Nanobody mutants against the UPF0337 protein

The target is the UPF0337 protein from Alphaproteobacteria.

Target sequence: MPPKSPPILYKVELMPRPFSLQSNKARRNVMDWNRVEGNWKQMKGKIKEQWGKLTDDDLDQIAGKRDQLEGKIQERYGIARDRARRDIDDWYGNQTWH

Starting nanobody, numbered sequentially along the chain: QVQLVETGGGLVQAGGSLRLSCAASGNISDIGTMGWYRQAPGKQRELVAAINIYGVTKYADSVQGRFTISRDNAKNAVYLQMNSLTPEDTAVYFCNAREPFGFNGSSGNEYWGQGTQVTVSS

Predicted structure:
Amino acid sequence: MPPKSPPILYKVELMPRPFSLQSNKARRNVMDWNRVEGNWKQMKGKIKEQWGKLTDDDLDQIAGKRDQLEGKIQERYGIARDRARRDIDDWYGNQTWH
Amino acid sequence: QVQLVETGGGLVQAGGSLRLSCAASGNISDIGTMGWYRQAPGKQRELVAAINIYGVTKYADSVQGRFTISRDNAKNAVYLQMNSLTPEDTAVYFCNAREPFGFNGSSGNEYWGQGTQVTVSS
Repeated sequence: MPPKSPPILYKVELMPRPFSLQSNKARRNVMDWNRVEGNWKQMKGKIKEQWGKLTDDDLDQIAGKRDQLEGKIQERYGIARDRARRDIDDWYGNQTWH
Repeated sequence: QVQLVETGGGLVQAGGSLRLSCAASGNISDIGTMGWYRQAPGKQRELVAAINIYGVTKYADSVQGRFTISRDNAKNAVYLQMNSLTPEDTAVYFCNAREPFGFNGSSGNEYWGQGTQVTVSS
């Protein structure tokens, strides 16, 4: 029998956002892109799960650089770079870091 | 201000199928994830399925393989195809839409529809 609750606890976009976490001018979720860049081989898979239109060549060109990811999302999805930037912030804030 | 309107609920026999629709209107430019929750009498409201603007989906374990969520970004509409329905799927189904978190710490808004009844008879 599958469990009644989902095993994945990161339904962050589907749950009410706690204001204290996202009023986090207190820096708990302050972007530190170096964590992504320093773990790029591992992070490529998670990036591709979120942005499936990115090709393997796109990921190689991005090479862990945030501005390159922004540009490739804009290119592949046809959205404003400002929106891609916000969505990357949201994605980053929802990641589990080790 | 965003309004969500659900349609497609009703009565269906077990083993049957139903398709729910939800359309968003108003100031919808910042809507990110849309999805469906359900609440049966005496039970907590639970996630059914969600989808973001990039096509990434999530499903409750209890509906995986039977339900399919899809989205039309041009219409800001989300759809739930429900197959192989059982009486355990009987609930009020609520459409939900969320904005992403703001980059300067502001919370994104969340919106709910009024709900549509789905009843699965044996």

All structures and effects below come from a structural model and, however plausible, have not been checked by experiment.

Mutant 1. S107N is predicted to leave binding about the same. Ser107, in the nanobody's CDR3, only grazes the target's Gln22, and Asn107 finds no lasting partner as the pose shifts. So marginal a contact probably contributes little. The starting design remains the parent.

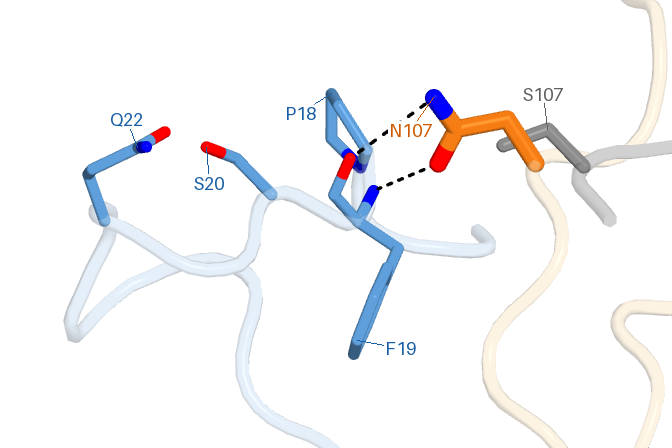
S107N near target Pro18, Phe19, Ser20 and Gln22, with the old side chain in gray, the new one in orange and target residues in blue. Dashes in these pictures mark polar contacts in a single prediction; the text goes by what most predictions agree on, which may be fewer bonds.

Mutant 2. F101Q is predicted to strengthen binding. In CDR3, Phe101 rests against target Gln22, whereas Gln101 makes a backbone hydrogen bond to target Asp90. The pose shifts, and the binder's Phe103 gains a contact with target Tyr92. Because the new bond involves backbone, the benefit may come from repositioning the loop more than from the glutamine amide. This mutant becomes the parent.

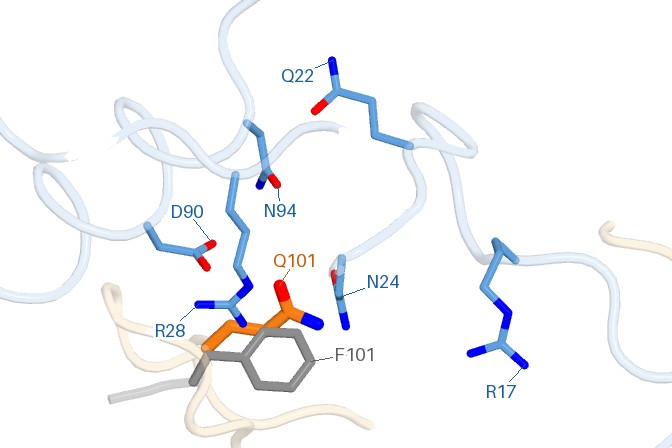
F101Q with target Gln22, Asp90, Asn94 and nearby residues.

Mutant 3. With G102L, binding is predicted to weaken. Gly102 in CDR3 has no steady partner, and Leu102 only brushes target Arg28 and Arg86, whose charged ends offer little to a hydrophobic side chain. The binder's Gln101 gains a backbone hydrogen bond to target Arg28 in the shifted pose, but this apparently does not compensate. The mutation is dropped.

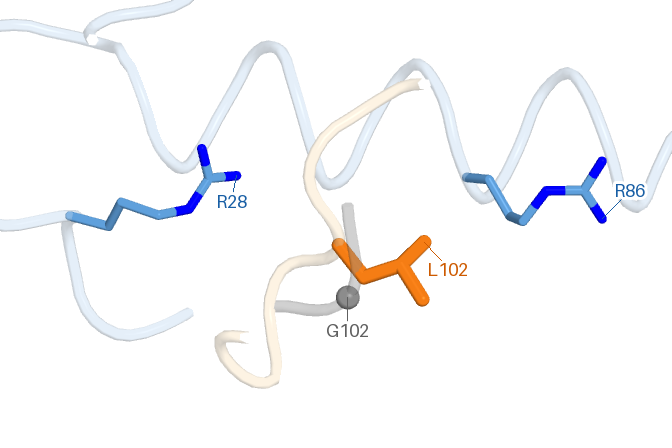
G102L beside target Arg28 and Arg86.

Mutant 4. P100A+G102L is predicted to weaken binding. Pro100 in CDR3 lightly touches target Asp87 and Asp90; Ala100 lies against target Arg83 instead, and Leu102 has no steady contact. As the pose shifts, the binder loses the backbone hydrogen bonds from Ser29 to target Arg83 and from Gln101 to target Asp90, along with the contact between its Phe103 and target Val30. These losses plausibly outweigh the alanine's new contact. Neither mutation is kept.

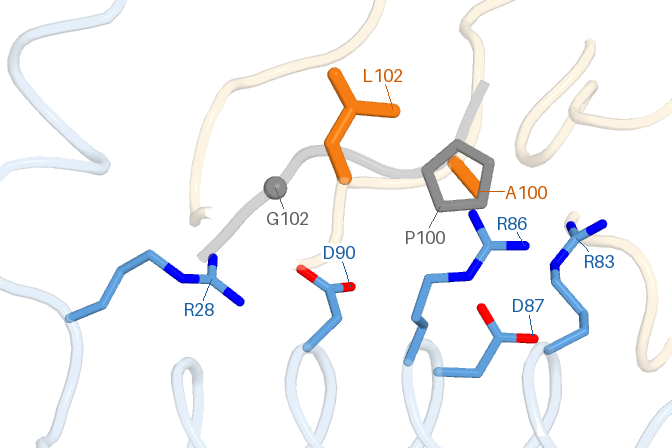
P100A+G102L with target Arg28, Arg83, Arg86, Asp87 and Asp90.

Mutant 5. S29E+Y54H is predicted to weaken binding greatly, and the model cannot place the mutant reliably. In the parent, Ser29 of CDR1 makes a backbone hydrogen bond to target Arg83. Tyr54 of CDR2 nestles against target Trp51, Ile73, Tyr77, Ile79 and Asp87, and hydrogen-bonds to that aspartate. A smaller, more polar histidine would probably fill this largely hydrophobic site poorly, though the pair cannot separate the two effects. The parent stays.

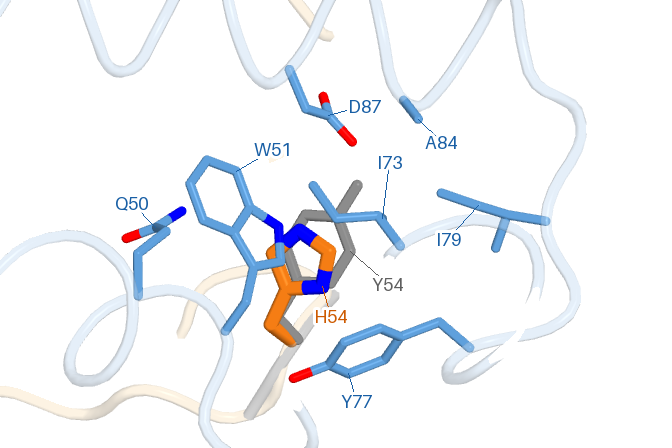
Y54H, laid onto the parent's pose, among target Trp51, Ile73, Tyr77, Ile79 and Asp87.

Mutant 6. G105P makes little difference to predicted binding. Neither glycine nor proline at this CDR3 position holds a contact with the target. The pose shifts and the binder's Phe103 leaves target Val30, which suggests that this contact is dispensable. The proline is not carried forward.

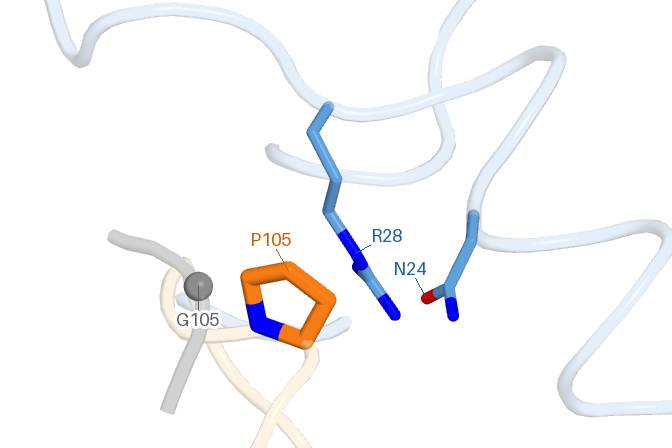
G105P near target Asn24 and Arg28.

Mutant 7. For D30P+G105D, the model predicts much weaker binding and finds no dependable pose. The parent's Asp30, in CDR1, forms a salt bridge with target Arg86, while its Gly105 has no steady partner. Proline removes the charge and constrains the backbone, making it the likelier cause, although the new aspartate in CDR3 may contribute. Both mutations are discarded.

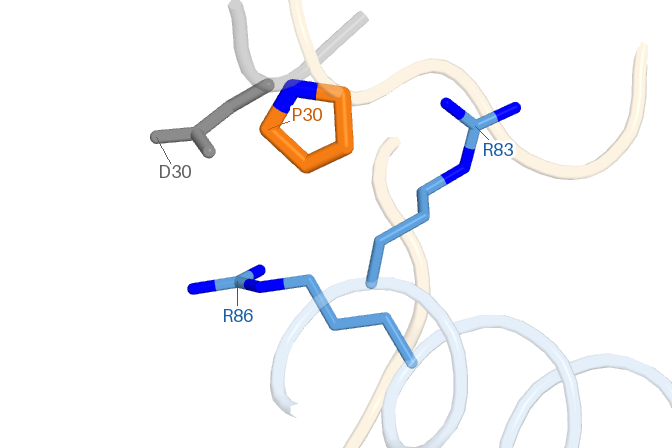
D30P with target Arg83 and Arg86.

Mutant 8. P100R+Q101F is predicted to weaken binding sharply, leaving the pose uncertain. In the parent, Pro100 skims target Asp87 and Asp90, and Gln101 makes its backbone hydrogen bond to Asp90. Arginine might seem a match for those acids, but it is bulky and target Arg86 is also close. Crowding or repulsion is possible, and restoring Phe101 may also undo the earlier gain. The parent is unchanged.

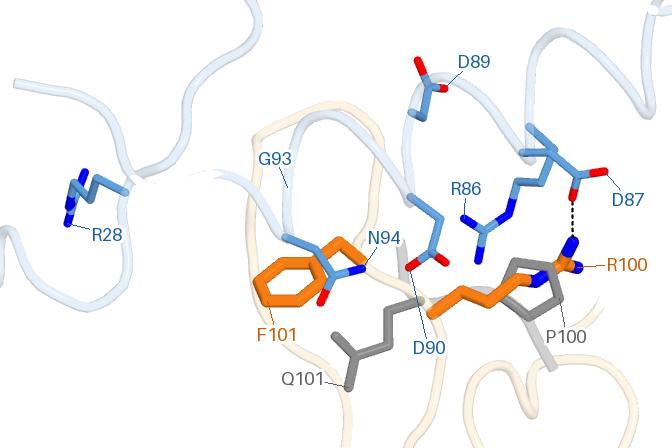
P100R+Q101F with target Arg86, Asp87, Asp90 and nearby residues.

Mutant 9. V56K alone is predicted to weaken binding greatly, with no reliable placement on the target. Val56 in CDR2 sits against target Gln50, close to the site occupied by the binder's Tyr54. A long, charged lysine probably cannot reproduce the snug fit of a short, branched side chain, even with target Glu49 nearby. Valine is retained.

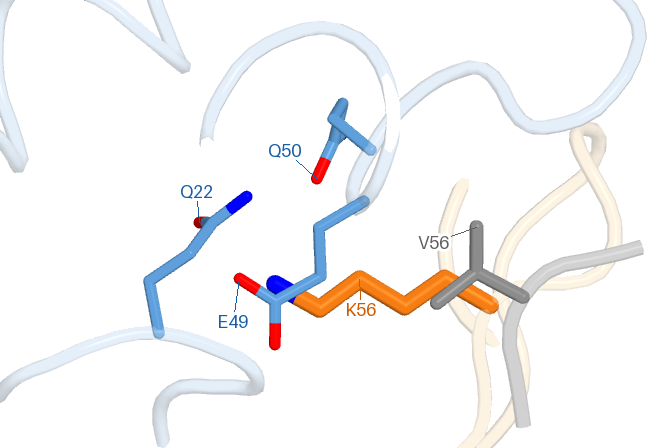
V56K near target Gln22, Glu49 and Gln50.

Mutant 10. Predicted binding is essentially unchanged by F103Y. Phe103 in CDR3 lies against target Asn29, Val30, Met31, Tyr92 and Gly93, while Tyr103 keeps only Met31 in a shifted pose. The contacts do not explain the neutral result, unless this patch contributes less than its extent suggests. The parent keeps Phe103.

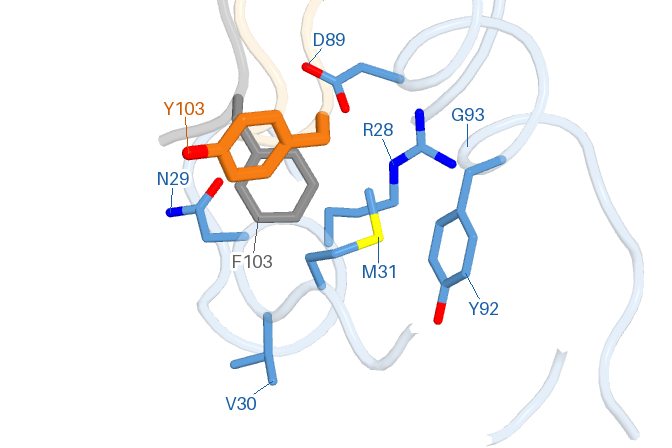
F103Y with target Asn29, Val30, Met31, Tyr92 and Gly93.

Mutant 11. P100G is predicted to strengthen binding. Pro100 makes glancing contact with target Asp87 and Asp90, and Gly100 with Asp90 alone, so the residue's own contacts do not account for the gain. The nanobody adopts a different pose, in which its Gln101 lies against target Asp87 and hydrogen-bonds to it. Exchanging rigid proline for flexible glycine may let CDR3 settle in a way that was previously out of reach. This mutant, carrying Gly100 and Gln101, becomes the parent.

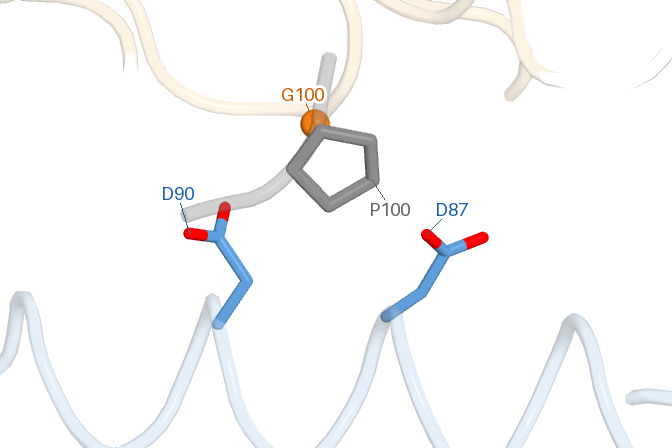
P100G beside target Asp87 and Asp90.

Mutant 12. G32S+Y54P is predicted to weaken binding severely, and no trustworthy pose emerges. The parent's Gly32, in CDR1, just reaches target Arg83, while its Tyr54 still occupies the site around target Trp51, Ile73, Tyr77 and Ile79. Proline offers neither the aromatic surface nor the hydroxyl to bond with target Asp87, and it may distort CDR2. That seems the larger disturbance, but the serine's share is unknown. Neither is kept.

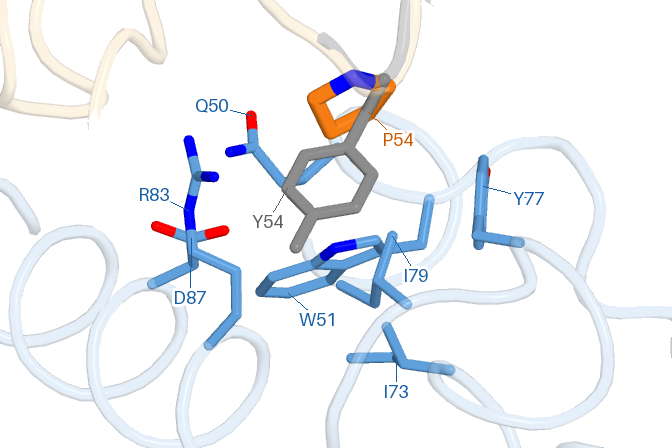
Y54P, laid onto the parent's pose, with target Trp51, Ile73, Tyr77, Ile79 and Asp87.

Mutant 13. Q101F+G102L is predicted to strengthen binding. Phe101 gives up the glutamine's hydrogen bond to target Asp87 but fits against target Gln50, Trp51, Asp87 and Trp91, where the tryptophans suit an aromatic ring. Leu102 lies along target Asp90 and Asn94, whereas glycine only grazed Asp90. Target Arg83 gains backbone hydrogen bonds from the binder's Asp30 and Glu99 and loses the one from Ser29. Both mutations appeared in unfavorable mutants before, so the pose reached with Gly100 probably gives them better surroundings, though neither can be credited alone. This mutant becomes the parent.

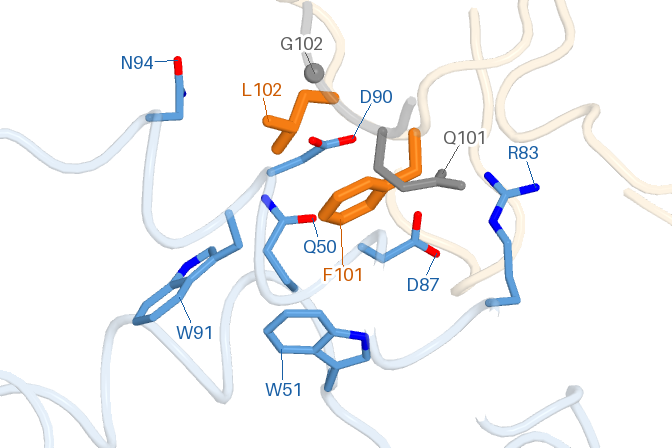
Q101F+G102L with target Gln50, Trp51, Asp87, Asp90, Trp91 and Asn94.

Mutant 14. G32Y is predicted to weaken binding considerably. Where Gly32 hardly meets target Arg83, Tyr32 hydrogen-bonds to it and presses against both Arg83 and Asp87. The pose shifts, however, costing the binder's Asp30 its backbone hydrogen bond to Arg83 and its Tyr54 the contact with target Ile73. The large ring appears to gain its own contacts by displacing more valuable ones. Glycine stays.

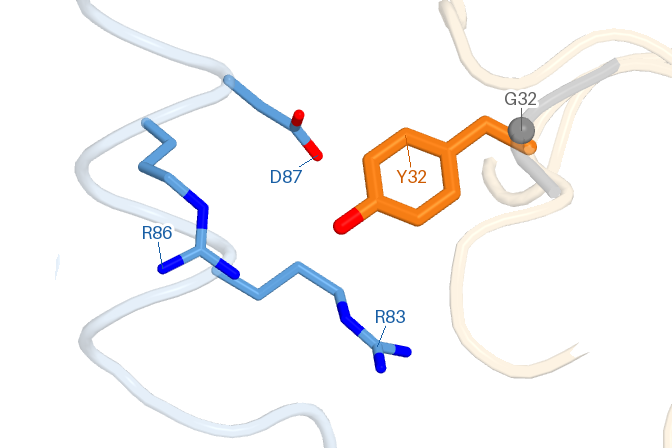
G32Y with target Arg83, Arg86 and Asp87, the parent laid onto the mutant's pose.

Mutant 15. Y54H, now on its own, is predicted to weaken binding greatly, with no well-defined pose. Histidine is aromatic and can form hydrogen bonds, but it is shorter than tyrosine. It probably cannot both cover the hydrophobic site around target Trp51 and Ile73 and reach target Asp87. This mutation could therefore have been enough to explain mutant 5, although that had a different parent. It is dropped.

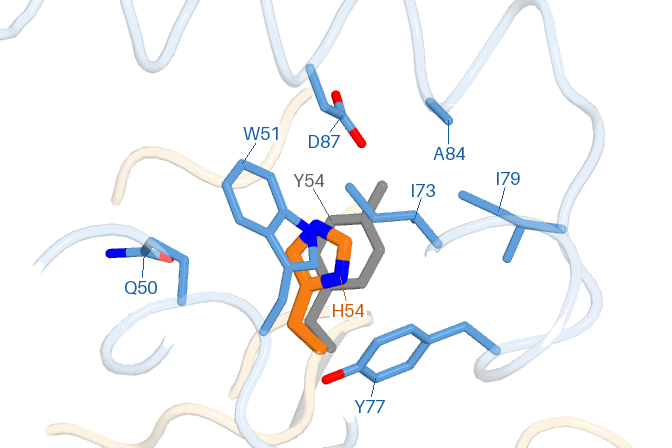
Y54H, laid onto the parent's pose, with target Trp51, Ile73, Tyr77, Ile79 and Asp87.

Mutant 16. Y54M likewise brings a large predicted loss of binding, and the model cannot settle on a pose. Methionine is hydrophobic, in keeping with target Ile73 and Ile79, but it lacks a flat ring to set against target Trp51 and Tyr77 and a hydroxyl for target Asp87. Hydrophobic character alone seems insufficient here, and the parent keeps Tyr54.

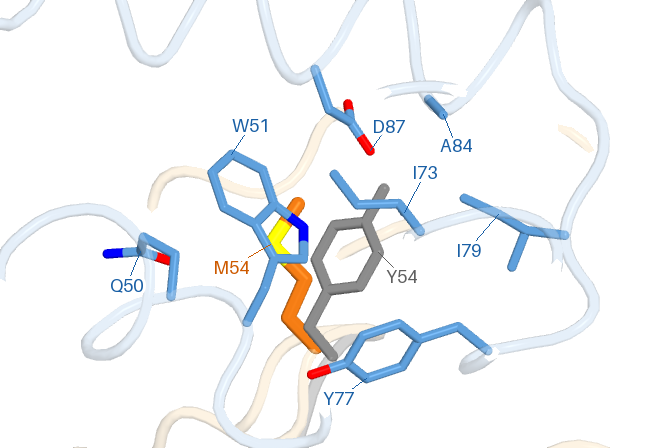
Y54M, laid onto the parent's pose, among target Trp51, Ile73, Tyr77, Ile79 and Asp87.

Mutant 17. Y54L+V56S is predicted to weaken binding drastically, again without a reliable pose. Leucine cannot reproduce the tyrosine's ring contacts or its hydrogen bond to target Asp87, and serine offers less nonpolar surface than valine to target Gln50. Either change in CDR2 could be responsible, though the result fits the other replacements of Tyr54. Both are discarded.

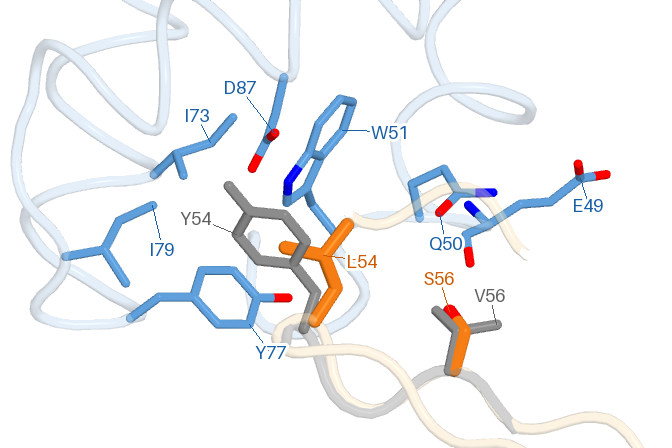
Y54L+V56S, laid onto the parent's pose, with target Gln50, Trp51, Ile73, Tyr77, Ile79 and Asp87.

Mutant 18. R98N is predicted to neither strengthen nor weaken binding appreciably. At the base of CDR3, Arg98 has no steady contact with the target, and nor does Asn98. The positive charge appears unimportant to this interface, and the parent is retained.

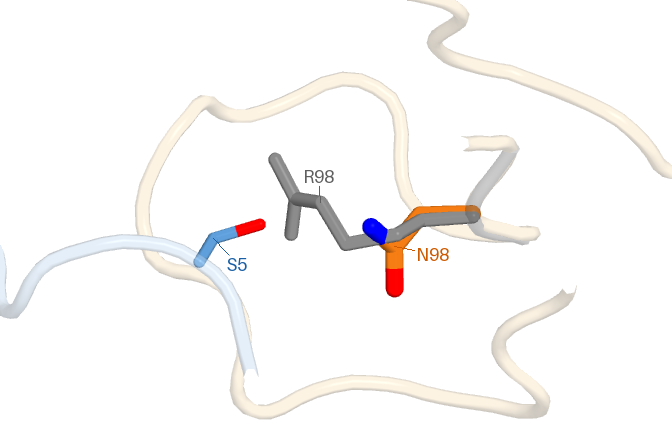
R98N with target Ser5, the parent laid onto the mutant's pose.

The best design overall is mutant 13, with a confidently modelled interface and much stronger predicted binding than the starting nanobody. It differs from the start only by P100G+G102L, since position 101 has returned to phenylalanine.

Final sequence: QVQLVETGGGLVQAGGSLRLSCAASGNISDIGTMGWYRQAPGKQRELVAAINIYGVTKYADSVQGRFTISRDNAKNAVYLQMNSLTPEDTAVYFCNAREGFLFNGSSGNEYWGQGTQVTVSS

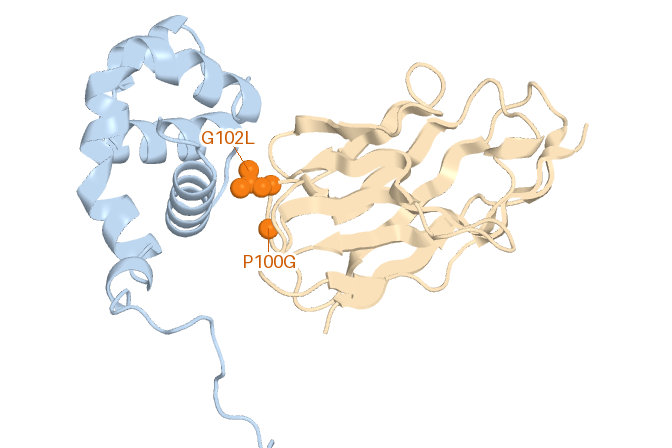
The final complex, with the target in pale blue, the binder in pale orange and side chains that differ from the start as orange spheres.

Against this target, the predictions favor a binder anchored by tyrosine at position 54, whose ring meets target Trp51, Ile73, Tyr77 and Ile79 and whose hydroxyl suits target Asp87. Beside it, they favor a compact valine at 56 against target Gln50. In CDR3, the preferred combination is a flexible glycine at 100, an aromatic ring at 101 against target Trp51 and Trp91, and leucine at 102 along target Asp90 and Asn94. The binder's Asn104 adds a hydrogen bond to that asparagine.

The target's helical arginines call for polar partners. An acidic Asp30 on the binder forms a salt bridge with target Arg86, while target Arg83 takes backbone hydrogen bonds from the binder's Asp30 and Glu99 and lies against its Ile53. Glycine at 32 appears to leave room for this arrangement.

The predictions argue against replacing Tyr54, putting lysine at 56 or adding a large ring at 32. Proline at 30 and arginine at 100 are also suspect, though each appears only in a double mutant. Leucine at 102 is favored only together with Gly100 and Phe101, and the single mutations at 98, 103, 105 and 107 offer no predicted gain.